# Changing a minibinder against a uracil-DNA glycosylase-like protein

The target was a bacterial uracil-DNA glycosylase-like domain-containing protein.

Target sequence: MRVEHGFGPVWDAGSRVLVLGSVPSPKSREMRFYYGHPRNRFWPVMAAVFHDDGCLRECRDPDQIVGLRRDFALRHHMALWDVIESCDIDGASDASIRNAVPNDLSPIIMRSKIAHVFTTGAKAAQLYRKLCVPLLRAHGLDGMPMTQLPSTSPANAKADLPGLVEAYGCVARSVSQAS

Starting binder sequence: MEALRLEVADEGDEYAITGILRDEKTGEIKKVLLHVKKSELKELGIDPDSPELKELVVRKYEELMR

Predicted starting complex, target first:
Amino acid sequence: MRVEHGFGPVWDAGSRVLVLGSVPSPKSREMRFYYGHPRNRFWPVMAAVFHDDGCLRECRDPDQIVGLRRDFALRHHMALWDVIESCDIDGASDASIRNAVPNDLSPIIMRSKIAHVFTTGAKAAQLYRKLCVPLLRAHGLDGMPMTQLPSTSPANAKADLPGLVEAYGCVARSVSQAS
Amino acid sequence: MEALRLEVADEGDEYAITGILRDEKTGEIKKVLLHVKKSELKELGIDPDSPELKELVVRKYEELMR
Repeated sequence: MRVEHGFGPVWDAGSRVLVLGSVPSPKSREMRFYYGHPRNRFWPVMAAVFHDDGCLRECRDPDQIVGLRRDFALRHHMALWDVIESCDIDGASDASIRNAVPNDLSPIIMRSKIAHVFTTGAKAAQLYRKLCVPLLRAHGLDGMPMTQLPSTSPANAKADLPGLVEAYGCVARSVSQAS
Repeated sequence: MEALRLEVADEGDEYAITGILRDEKTGEIKKVLLHVKKSELKELGIDPDSPELKELVVRKYEELMR
């Protein structure tokens, strides 16, 4: 099935880091916002590493939680996007990604203070190196540091919440150092 | 749309082709990853090492963006 990202990046001129997945999950595309699956550990992990549970509020209105999470990312200077703008994919299987058109990360990097890219999972890192780095090189941005982090998806059954919090601590540290 | 550079990887019954393209109207650089059956290239008479592959990549990219 061919899918599109559909909802664009979260960023502003003050963003200092970029957290990058491969392609939004079906639930995230349905909600039109990042890491929307109820069992995805991304938002609990972000709450812990930033010491701010504002992204975890229970809301009746789905648009309210999207707004809170967007505001959380921006106030912590964390941009969110994915490698893939569009692709063919079977369900939520990142291994099945084919015929992919990547996002060009250069404009948001050039218009912000983003100084470090973090990928959520190995597939995002693989695709970033293959598809995004060549576009960044065309704009003189190929020196951008990248750190691969473990996937927060429930499909990554080997990762528990304390281990993910430990792994993602570098995101918050990078925001502090890039000021 | 112009294909500037292709990288071709042999993945068995397919090639994985990464292309760097330029939008001739805006000057913007684009990137695509395609998977093309070796049988399709044989049917079209296109050698993966040949310049004709660039035209195929442009056409397939434009189909994806339609």

All structures and binding effects described here were predicted by computation, not measured in a laboratory.

1. The first variant was E14->A + I29->V + L33->S. In the starting binder, E14 formed a salt bridge with target R98, I29 lay against target L135, and L33 touched target L131 while pairing its backbone with target N99 and A100. Probably, these changes left the binder holding the target far less tightly. No reliable bound arrangement emerged. Removing a charge pair and nonpolar surface together may have left too little to anchor it. The start remained the working design.

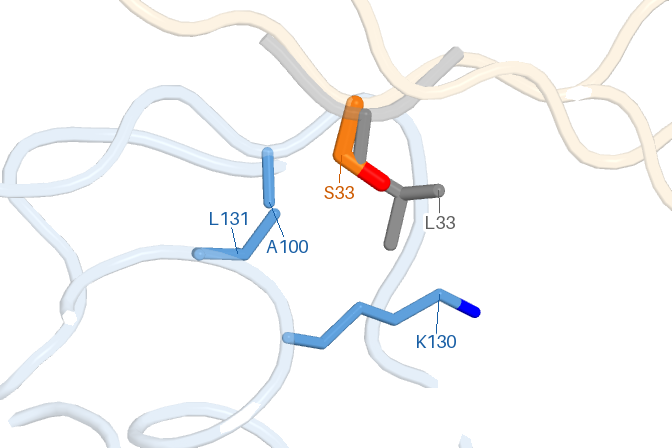
L33->S overlaid on the earlier design's pose near target A100, K130 and L131, with the old side chain gray, the new one orange and target residues blue. The close-ups each come from a single predicted structure, whose polar contacts are dashed; the text follows the consensus of the predictions, so the two can differ.

2. I29->F + L33->D replaced the binder side chains resting on target L135 and L131, respectively. The predicted result was a large loss in affinity, and the pair was dropped. The binder could not be placed with confidence. A carboxylate beside a nonpolar leucine was a plausible cause, although the bulkier F29 could also have contributed.

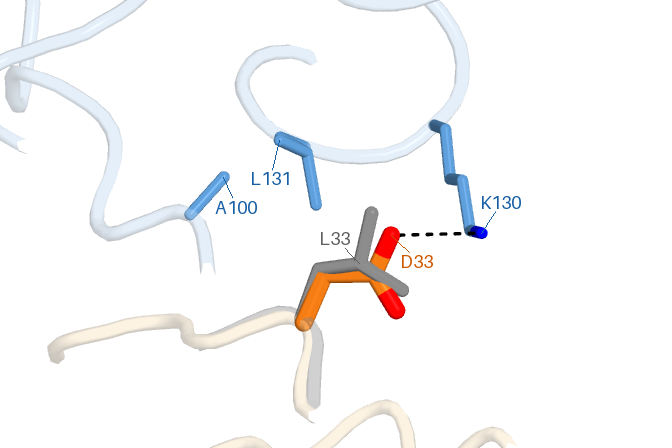
L33->D with target A100, K130 and L131.

3. L33->F + H35->F altered the binder's leucine on target L131 and its histidine, which touched target R98 and hydrogen-bonded through its backbone to target N99. With these changes, modelled affinity fell steeply, and neither was kept. The complex had no dependable geometry. Two rigid phenyl rings may have fitted poorly where the binder's third strand approached the target backbone.

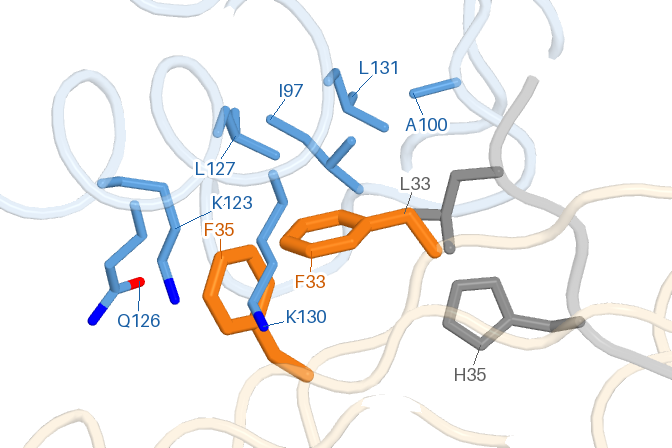
L33->F + H35->F with target I97, A100, K123, Q126, L127, K130 and L131.

4. K31->G + D47->S replaced a binder lysine lying across target P102, L131, P134 and L135, and a loop aspartate without lasting target contact. Affinity was estimated to be far higher than that of the start, and this became the working design. G31 only grazed the target, while binder I20 gained contact with target P134. Taking a charged side chain out of a nonpolar patch likely helped, though neither change was tried alone.

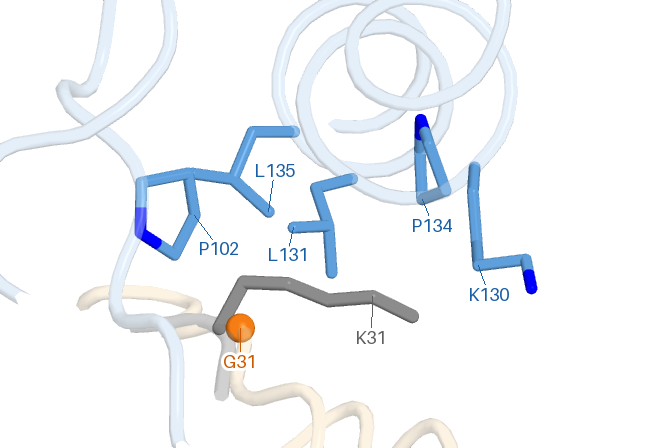
K31->G with target P102, K130, L131, P134 and L135.

5. L4->I changed a residue in the binder's first strand that had no regular partner on the target. The computed verdict for binding was essentially no change, so L4 stayed. Isoleucine found no partner either, which probably explained why this conservative swap mattered so little.

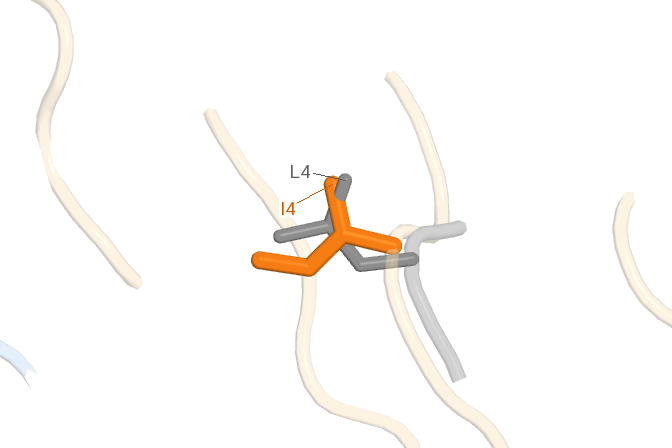
L4->I, with no target residue near enough to draw.

6. Next came L33->V + L34->F + L64->M. Binder L33 contacted target N99, A100 and L131, L34 brushed target N99, and L64 rested against target R2 and N99. The combination was predicted to bind much less tightly and was discarded. V33 lost the backbone bond to target N99, while binder I29 left target A138 and binder M65 left target V101. New contacts, including F34 with target N99, M64 with target V101 and a salt bridge from binder E11 to target K130, apparently did not offset the rearrangement.

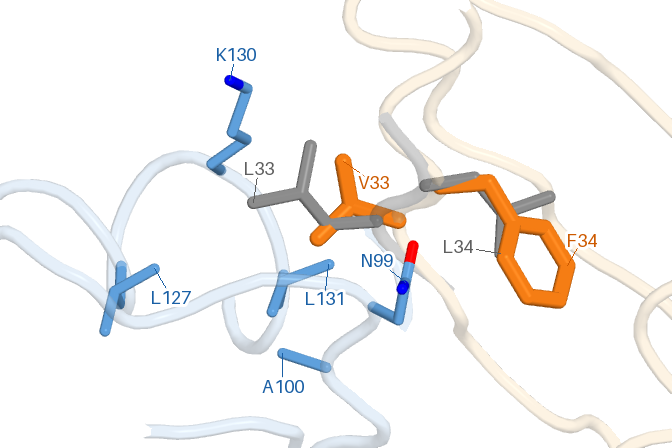
L33->V + L34->F with target N99, A100, L127, K130 and L131.

7. H35->N replaced the binder histidine that leaned on target R98 and bonded through its backbone to target N99. The prediction was a gain in affinity, and N35 joined the working design. Asparagine kept both contacts and added a hydrogen bond to the backbone of target N99, although binder L33 lost its backbone bond to that residue. A compact amide, able to donate and accept hydrogen bonds, seemed well suited to this target loop.

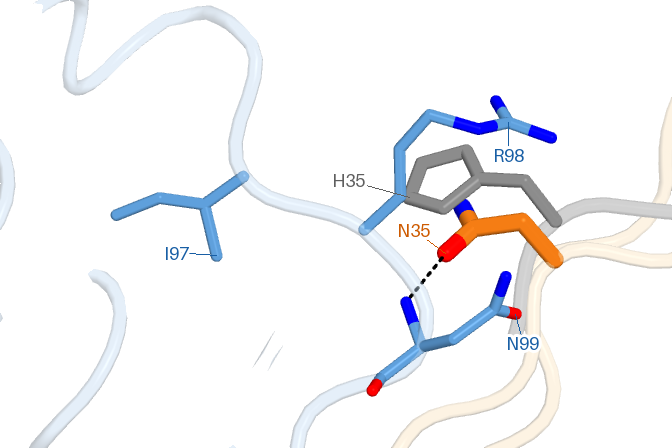
H35->N with target I97, R98 and N99.

8. L44->K put a charge in the binder's first helix, where leucine had made no sustained target contact. Predicted affinity was roughly preserved, and the working design kept L44. The lysine also stayed clear of the target, presumably leaving its charge with little influence.

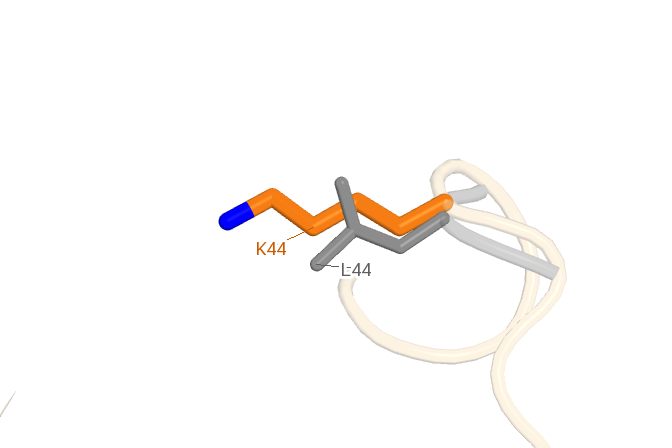
L44->K, with no target residue close enough to show.

9. In G19->A + I20->S + G31->A, binder G19 had no stable target contact, I20 touched target P134 and L135, and G31 skimmed target V101, P102 and L135. Affinity was estimated to exceed that of the working design, and all three changes were carried forward. A31 nestled against target P102, L131 and L135, and binder L33 gained packing against target A100. Neither A19 nor S20 engaged the target, and binder Y61 and L64 lost contact with target V101 and R2, respectively. The methyl group of A31 plausibly filled nonpolar space, but its contribution was not isolated.

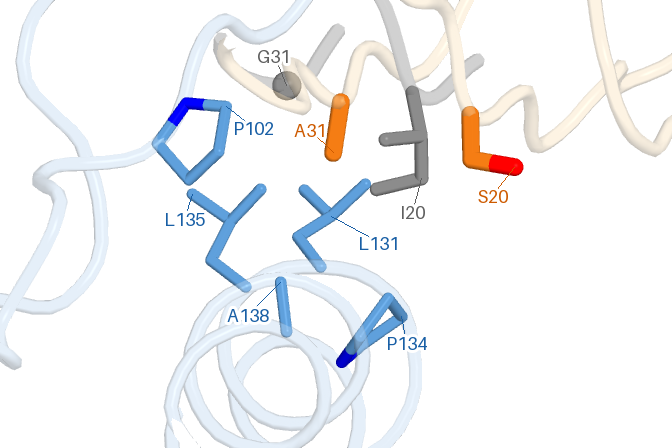
G31->A + I20->S with target P102, L131, P134, L135 and A138.

10. E7->W + L33->Q changed a binder glutamate outside the interface and the leucine now nestled against target A100 and L131. The modelled verdict was impaired binding, so both were set aside. W7 made no lasting contact. Q33 still touched target L131 and regained the backbone bond to target N99, but binder T18 lost contact with target K130. A polar amide probably suited this spot less well than leucine.

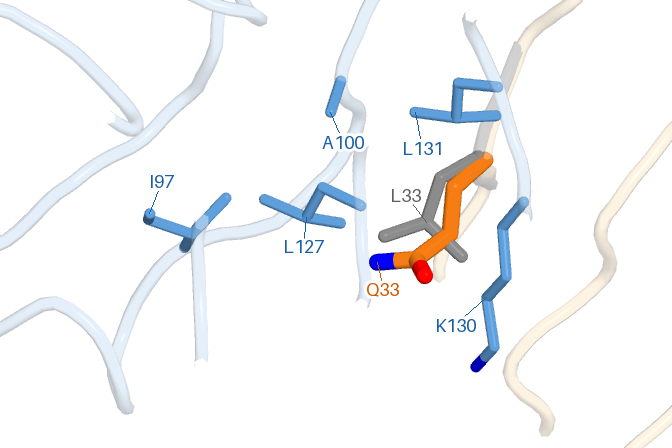
L33->Q with target I97, A100, L127, K130 and L131.

11. E14->Y + L64->D replaced the binder's salt-bridge partner for target R98 and a helix residue touching target N99. This variant was expected to bind far less tightly and was not retained. Y14 held no steady contact, D64 merely brushed target R2, and binder I29 and A31 both came away from target L135. Losing the charge pair and making a nonpolar contact acidic could each have unsettled the interface.

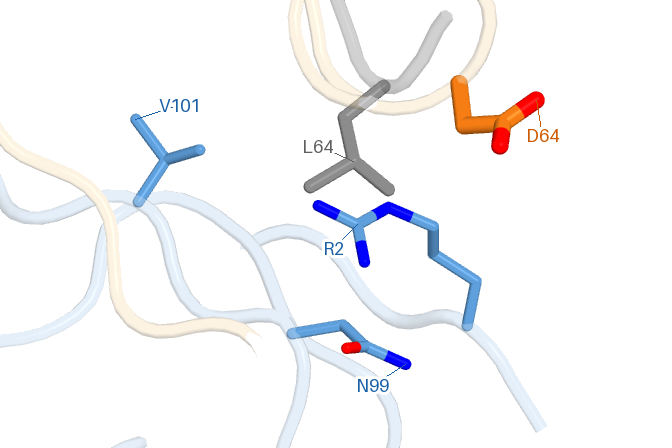
L64->D with target R2, N99 and V101.

12. A31->M + L33->M lengthened two binder side chains, the first touching target P102, L131 and L135, the second target A100 and L131. The calculations suggested no real difference in affinity, and the working design stood. M31 additionally reached target P134, and M33 target I97 and L127, so extra contacts did not guarantee a gain. Tolerance of methionine hinted that lysine's drawback at position 31 had been charge more than length.

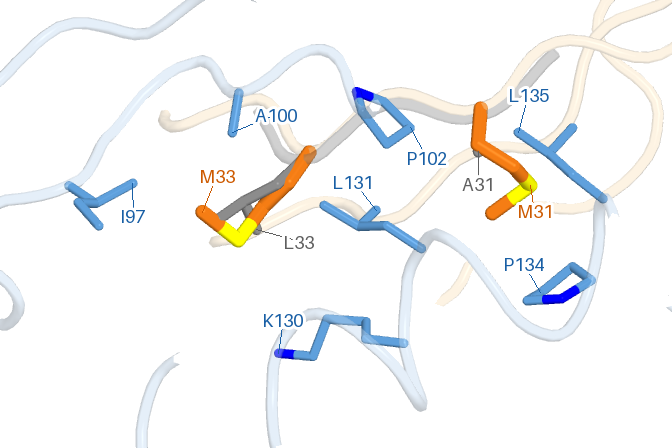
A31->M + L33->M with target I97, A100, P102, K130, L131, P134 and L135.

13. A31->G + N35->F removed the binder's methyl group from target P102, L131 and L135, and its amide from beside target R98 and N99. Computed affinity dropped, so A31 and N35 stayed. G31 made only glancing contacts, and F35 lay against target R98 without hydrogen-bonding to target N99. Both looser packing and lost hydrogen bonds probably contributed.

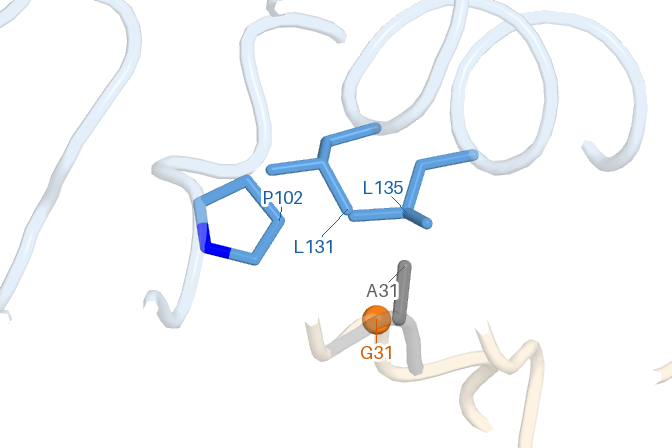
A31->G with target P102, L131 and L135.

14. E14->H + L34->F changed the binder glutamate paired with target R98 and the leucine grazing target N99. Affinity was estimated to be lower than that of the working design, which was kept. F34 pressed against target N99, but H14 found no partner and binder N35 lost its bond to that target residue's backbone. Histidine could not supply a negative charge, and the new ring at 34 may have disturbed its neighbor.

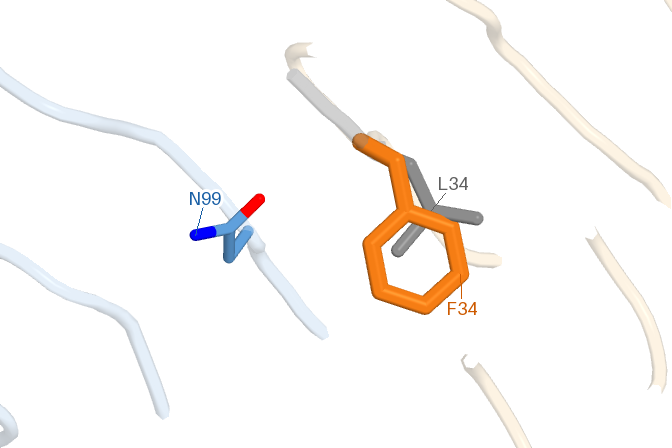
L34->F with target N99.

15. K30->R + N35->F replaced a binder lysine lightly touching target L135 and the asparagine bonded to target N99. The predicted verdict was weaker binding, and neither change was adopted. R30 remained peripheral, F35 made no hydrogen bonds to target N99, and binder I29 and A31 lost their packing against target L135. Phenylalanine was the likelier cause, since every variant containing F35 fared worse, although it was never tried alone.

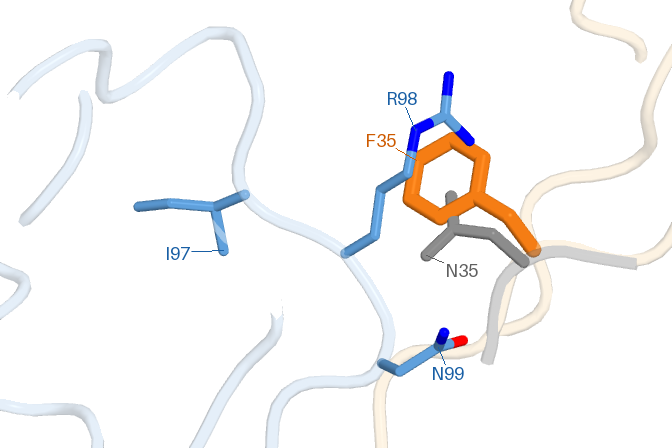
N35->F with target I97, R98 and N99.

16. E14->W + L33->K replaced the binder's glutamate at target R98 and its leucine against target A100 and L131. In the model, these changes left the binder holding on much less tightly, and they were rejected. W14 made no persistent contact. K33 paired its backbone with target N99 and A100 but brought a positive charge near target K123. Repulsion likely compounded the loss of the salt bridge.

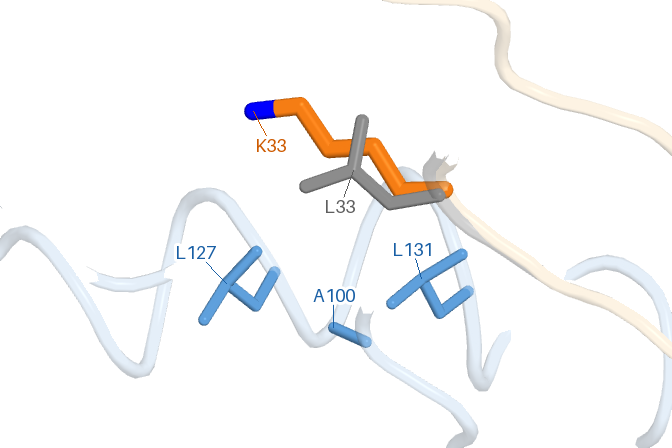
L33->K with target A100, L127 and L131.

The best design overall was variant 9, predicted to bind far better than the start. Its net changes were G19->A + I20->S + K31->A + H35->N + D47->S.

Final binder sequence: MEALRLEVADEGDEYAITASLRDEKTGEIKAVLLNVKKSELKELGISPDSPELKELVVRKYEELMR

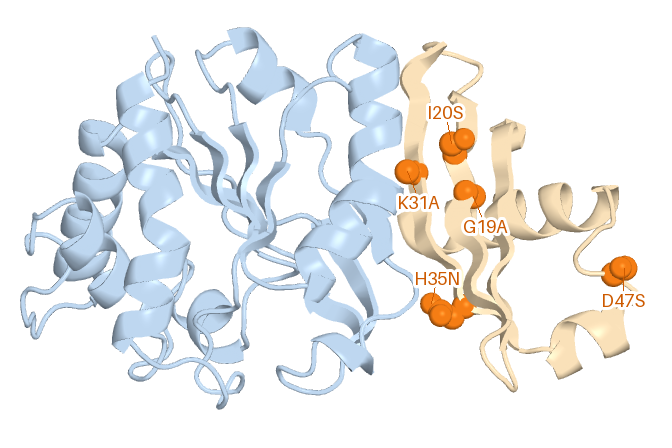
The whole final complex, with the target pale blue, the binder pale orange and side chains that differ from the start shown as orange spheres.

The predictions favored a binder whose third strand paired with the backbone of target A100 and laid nonpolar side chains on the neighboring surface. Binder I29 covered target L135 and A138, A31 met target P102, L131 and L135, and L33 met target A100 and L131. Methionines at 31 and 33 were tolerated together without benefit. At the target's R98 and N99 loop, the preference was polar: an acidic E14 for the salt bridge and a small amide, N35, for hydrogen bonding. Binder T18, L64 and M65 added contacts with target K130, N99 and V101, respectively.

The predictions disfavored lysine at binder position 31, polar or charged residues at 33, phenylalanine at 33 through 35, and replacing E14. Variants carrying V33 or replacing L64 also fared poorly. All of these warnings came from combined changes, so they were firmer as patterns than as judgments on any single residue.